# Shaping a minibinder against a DUF3244 protein

The target is a DUF3244 domain-containing protein from Flavobacteriaceae. Its binding site consists mostly of β-strands and their adjoining loops, where hydrophobic side chains mix with polar and charged ones.

Target sequence: MKNVFRLLSFILLIGISFNVKAADLAVKVKEKTILIELRNPVEGATLSLLDEQGKMLFRDGLIAKNAYTKALDLSDAPQGTYYLQFENEYHIHTKVIKKDEAGIHVEDKSSAITFKPSFRINNKQVLLSLTNPTEGAAKVKVYNSLGELIATAEGKGIVVTKTIDFKNVPVGEYTIEISTKENNFLKIINLG

Starting minibinder, 87 residues: MAEEEVEVASEEAAKELVKKVPGSYYRIVKANGHYIFYFRYPPKRPGFENLLSLMFFFAKDEEEFNRLLEAFAEGFLESEDERIELR

All structures and outcomes here are computed rather than measured, with each change in binding reflecting how a structure prediction model rates that variant's interface. Each design is built from and compared with the baseline, the best design so far, and its replacements carry forward only if it ranks higher.

## F48L and F56P

What happens with F48L in a binder loop and F56P in binder strand 3?

Prediction: The design ranks lower. F48 originally rests against target R120, N122, Q125 and L127, and F56 against target V20, Y90, H91 and F115. The variant cannot be placed reliably, so its contacts are unknown. Proline lacks a backbone NH and may disrupt the strand, but neither replacement is tested alone.

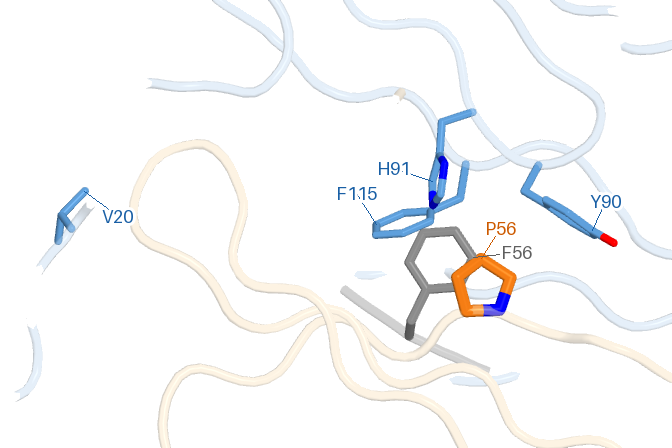
F56P, with the old side chain in gray, the new one in orange, and target V20, Y90, H91 and F115 in blue. Only one of the repeated predictions is pictured each time, with dashes for its possible hydrogen bonds; the text goes by what most predictions agree on, which may be fewer bonds.

## P46G and I84T

How does the binder fare with P46G in a loop and I84T in strand 4?

Prediction: A large predicted loss follows. Binder P46 only grazes target Q125, whereas I84 packs against target A153, K162 and I164 and pairs its backbone with T163 and D165. No dependable pose emerges for the variant. A looser loop or added polarity at a packing position could be responsible.

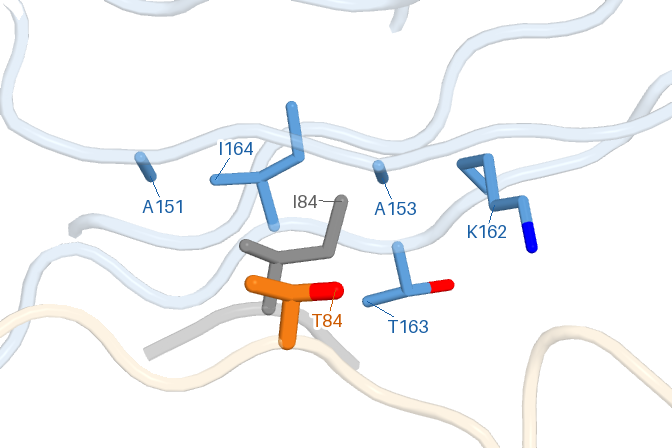
I84T beside target A153, K162, T163 and I164.

## Y41L

What does Y41L do in binder strand 2?

Prediction: It is expected to reduce affinity. The tyrosine hydrogen-bonds to target S129, which a leucine side chain cannot do. Losing that bond is a plausible cause, although the variant's placement is too uncertain to confirm it.

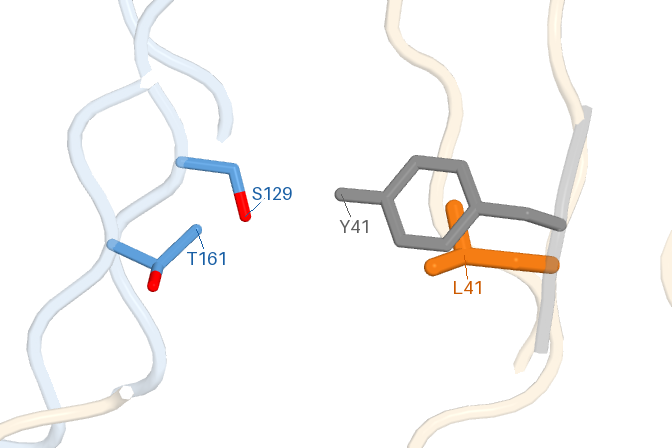
Y41L near target S129 and T161.

## I36L and F58Y

What comes of pairing I36L in binder strand 2 with F58Y in strand 3?

Prediction: The ranking is about the same. L36 keeps the isoleucine's contact with target A22. Y58 retains target H91 and I113 but loses A22 and F115, and binder Y38 loses its hydrogen bond to the target's V20 backbone. The contacts do not explain why these losses are tolerated.

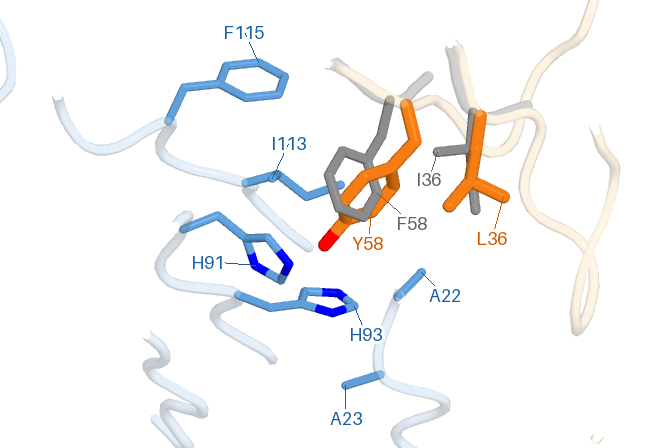
F58Y and I36L among target A22, H91, I113 and F115.

## E3Q

Does E3Q, in the binder's N-terminal loop, make a difference?

Prediction: The predicted effect is neutral. The glutamate only brushes target K21, while the uncharged glutamine lies against target N19. Other contacts come and go, and the charge here seems to matter little.

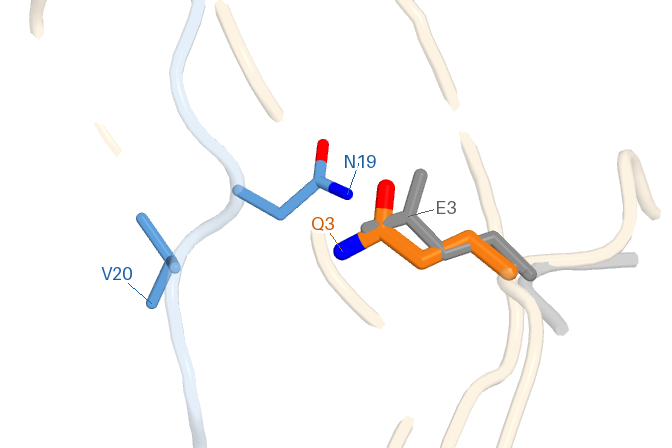
E3Q near target N19 and V20, with the old binder laid onto the new pose.

## A71R and R83L

What follows from A71R in binder helix 2 together with R83L in strand 4?

Prediction: The modelled interface improves, and both replacements enter the baseline. A71 hardly reaches target I158, but R71 packs against it and forms a salt bridge with target E135. Binder R83 has a salt bridge with target D165 but also sits near the like charge of K167; L83 gives up both and rests on target T163. Binder E82 also gains a backbone hydrogen bond with target T161. Better charge matching may explain the result, though neither replacement can be credited alone.

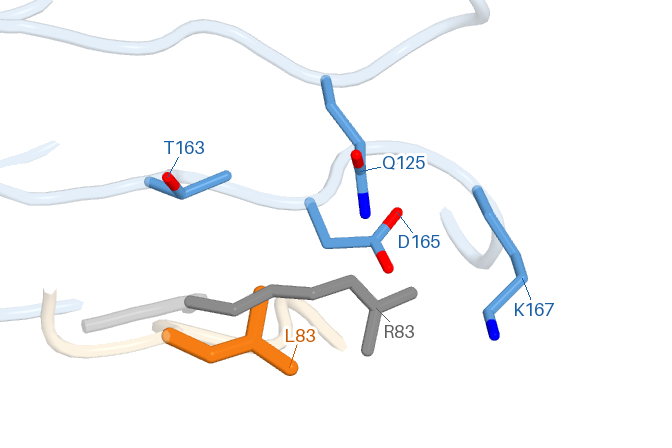
R83L beside target Q125, T163, D165 and K167.

## L68I and L86N

How do L68I in helix 2 and L86N in the binder's C-terminal loop compare with the baseline?

Prediction: The modelled interface deteriorates. Binder position 68 moves from faint contact to packing on target P133. N86 keeps backbone pairing with target D165 and contact with F166, and adds I150, but loses the leucine's packing against V142, I164 and V169. A polar amide probably suits this hydrophobic patch poorly, although L68I may contribute.

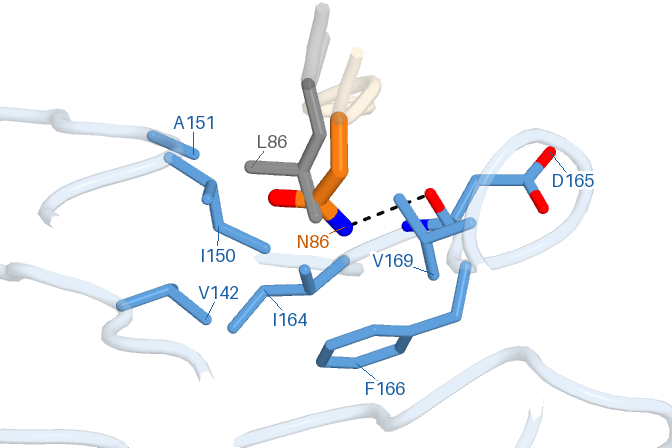
L86N among target V142, I150, I164, F166 and V169.

## F56G

What if F56G removes a side chain from binder strand 3?

Prediction: The result is a large predicted gain, and F56G joins the baseline. The ring's contact with target Y90 disappears, while the backbone hydrogen bond to target T131 remains. Binder I36 now reaches target F115, which binder F57 leaves, and binder Y38 reaches target H91. Removing the ring may let strand 2 settle against the target. Unlike the earlier proline, glycine also keeps its backbone NH.

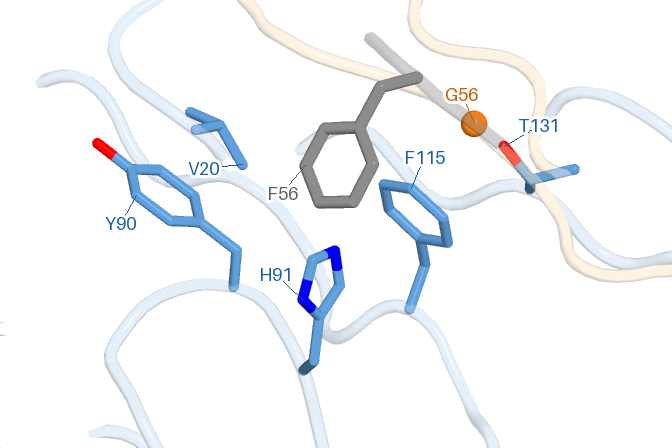
F56G with target Y90, H91, F115 and T131.

## F48A and I84Y

Where does a design with F48A in the binder loop and I84Y in strand 4 rank?

Prediction: It ranks about level with the baseline. A48 gives up the ring's broad packing and only skims target N122 and L127. Y84 preserves backbone pairing, loses contact with target I164 and adds a hydrogen bond to target K162. The replacements may offset each other, or each may matter little.

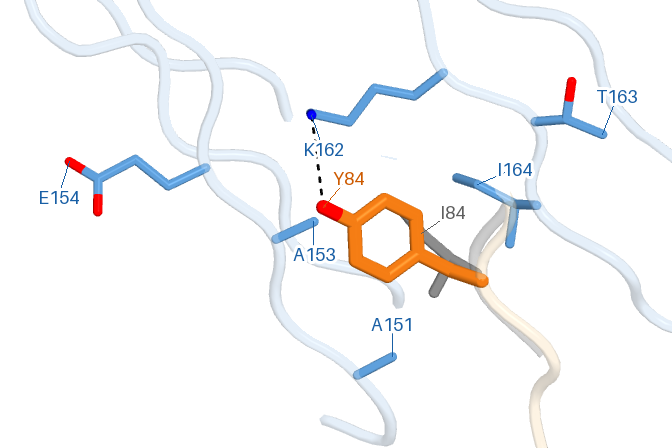
I84Y beside target A153, K162, T163 and I164.

## M55Q

What is the effect of M55Q in binder strand 3?

Prediction: Affinity is expected to stay about the same. Methionine lies across target S129, L130, T131 and V159. Glutamine keeps S129 and hydrogen-bonds to T131 and the L130 backbone, so polar contacts appear to compensate for lost packing.

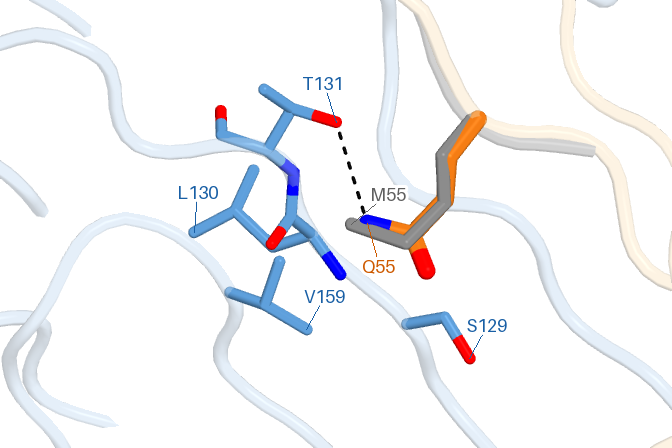
M55Q against target S129, L130, T131 and V159.

## F58A

How does the interface respond to F58A, further along binder strand 3?

Prediction: The design ranks higher and becomes the baseline. Alanine keeps the phenylalanine's contact with target I113 and loses T114. Binder N32 gains contact with target H93 and a hydrogen bond to the L25 backbone, while binder H34 meets target A112. A small side chain may let these neighbours approach, room that the earlier tyrosine would not provide.

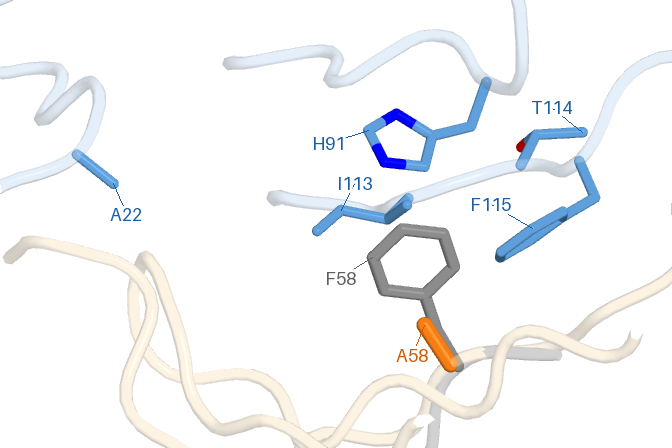
F58A near target H91, I113, T114 and F115.

## L86W

What does L86W bring to the binder's C-terminal loop?

Prediction: There is no clear predicted gain or loss. Tryptophan keeps the leucine's contacts with target I164, F166 and V169 and extends to I150 and A151. Hydrogen bonds to I150 and N168 appear, but backbone pairing with D165 is lost, which may cancel the benefit of wider coverage.

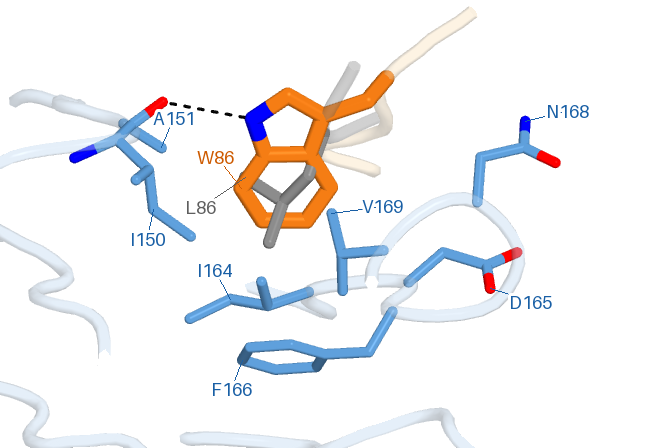
L86W among target I150, A151, I164, D165, F166 and V169.

## M55Q alongside A58

How does M55Q fare now that binder strand 3 also carries A58?

Prediction: The modelled interface again holds steady. Methionine's packing on target L130 and V159 gives way to hydrogen bonds with T131 and the L130 backbone, while contact with S129 persists. This partly polar surface seems to accept either chemistry.

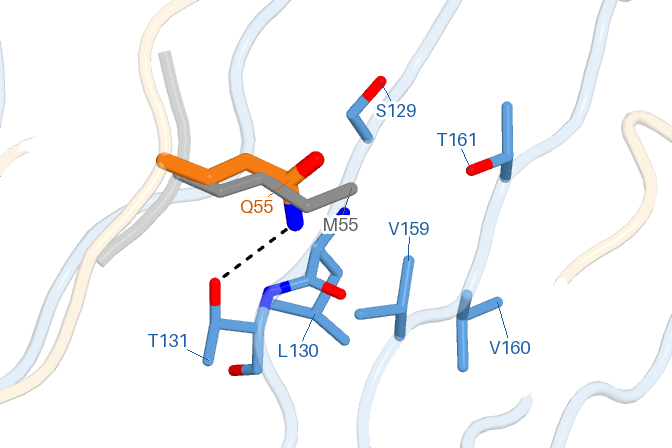
M55Q with target S129, L130, T131 and V159.

## I84V

What happens when I84V shortens a side chain in binder strand 4?

Prediction: The ranking hardly moves. Valine loses the isoleucine's contacts with target A153 and K162 but keeps I164 and backbone pairing with T163 and D165. Together with the tyrosine design, this suggests that pairing matters more than exact side-chain size.

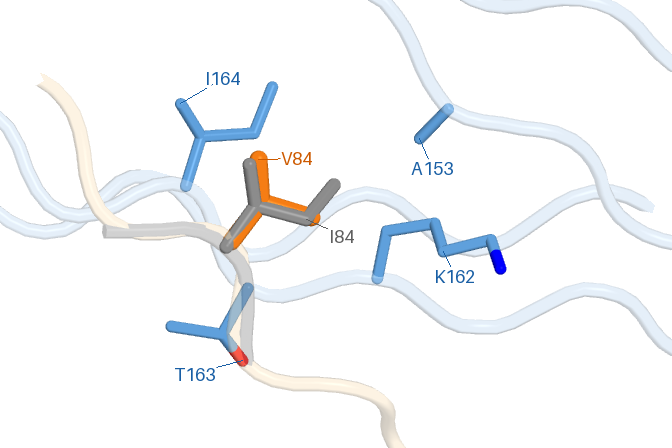
I84V beside target A153, K162, T163 and I164.

## N32Q and L52K

Do the binder loop replacements N32Q and L52K shift the ranking?

Prediction: Their combined predicted effect is negligible. Q32 retains the asparagine's contacts with target L25 and H93 and adds a hydrogen bond to D24. Binder position 52 bonds to target R120 through its backbone, as leucine or lysine. Binder R40 loses its hydrogen bond to target Y90, possibly balancing the new one.

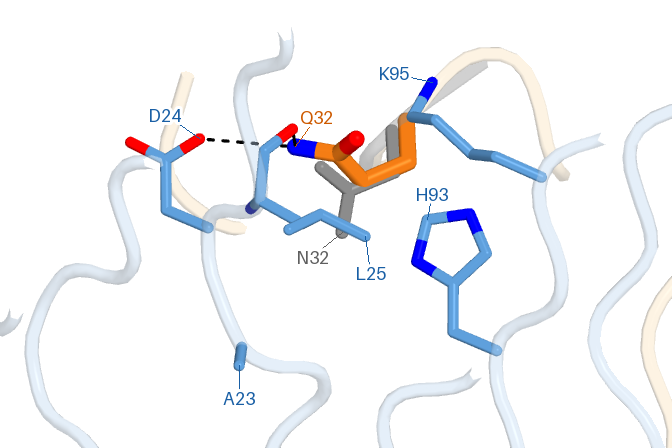
N32Q near target D24, L25 and H93.

## F57I

What results from F57I in binder strand 3?

Prediction: Expected affinity is essentially unchanged. Phenylalanine rests on target T131, whereas isoleucine makes only glancing contact with T131 and F115. Binder K60 and L68 also lose contacts with target S111 and P133, respectively. The contacts offer no clear reason why this costs so little.

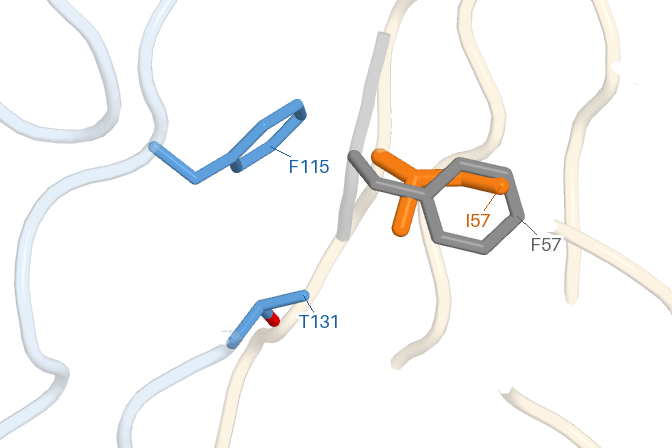
F57I next to target F115 and T131.

## E82S

How does E82S in binder strand 4 affect the design?

Prediction: It ranks alongside the baseline. The salt bridge to target K162 becomes a hydrogen bond from serine, and backbone pairing with target T161 and T163 survives. The charge appears dispensable while these bonds remain.

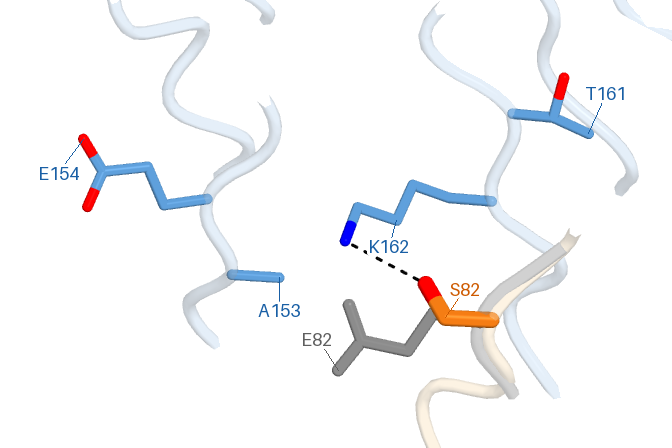
E82S beside target T161 and K162.

## R45Q

What does R45Q change in the binder loop after strand 2?

Prediction: The modelled interface rates about the same. Arginine packs against and hydrogen-bonds to target T163, while glutamine lies on target L127 instead. Binder D81 gains contacts with target K162, which may make up the difference.

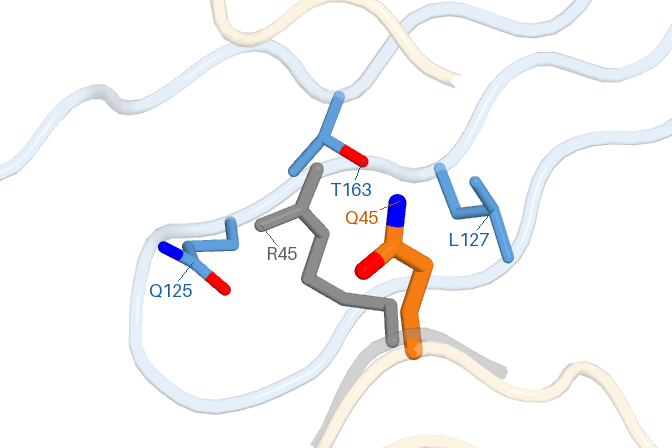
R45Q near target Q125, L127 and T163.

## What this target wants from a binder

The best design carries A71R, R83L, F56G and F58A. It ranks far higher than the start, and its interface is predicted with confidence.

Final sequence: MAEEEVEVASEEAAKELVKKVPGSYYRIVKANGHYIFYFRYPPKRPGFENLLSLMGFAAKDEEEFNRLLERFAEGFLESEDELIELR

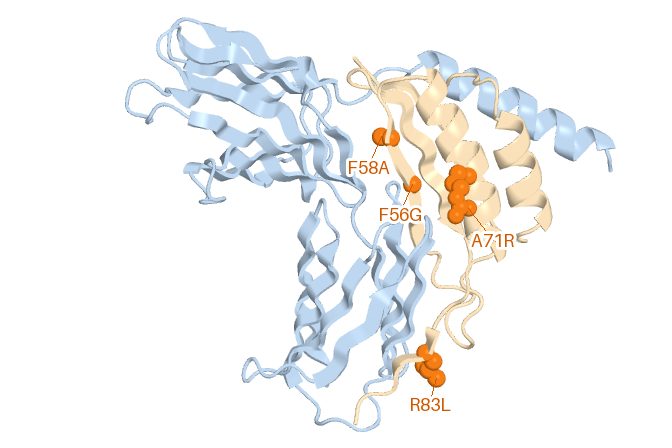
The whole final complex, with the target in pale blue, the binder in pale orange and the side chains that differ from the start as orange spheres.

The predictions most clearly favor small residues in binder strand 3: glycine at 56 and alanine at 58. These appear to make room for binder N32, H34, I36 and Y38 around target H91, H93, I113 and F115. They also favor R71 and L83 as a pair, placing a positive charge by target E135 and removing one near K167.

Binder positions 82, 84 and 86 pair their backbones with the target strand from T161 to D165. Serine is tolerated at 82 and valine at 84, while 86 seems to need a hydrophobic side chain such as leucine or tryptophan. Near target S129, the predictions favor keeping tyrosine at binder position 41 and accept methionine or glutamine at 55.

They argue against Y41L and, less certainly because each comes with another replacement, against proline at 56, threonine at 84 and asparagine at 86. Extra contacts at a single position do not ensure a predicted gain: the designs that rank higher here also bring other parts of the binder into contact with the target.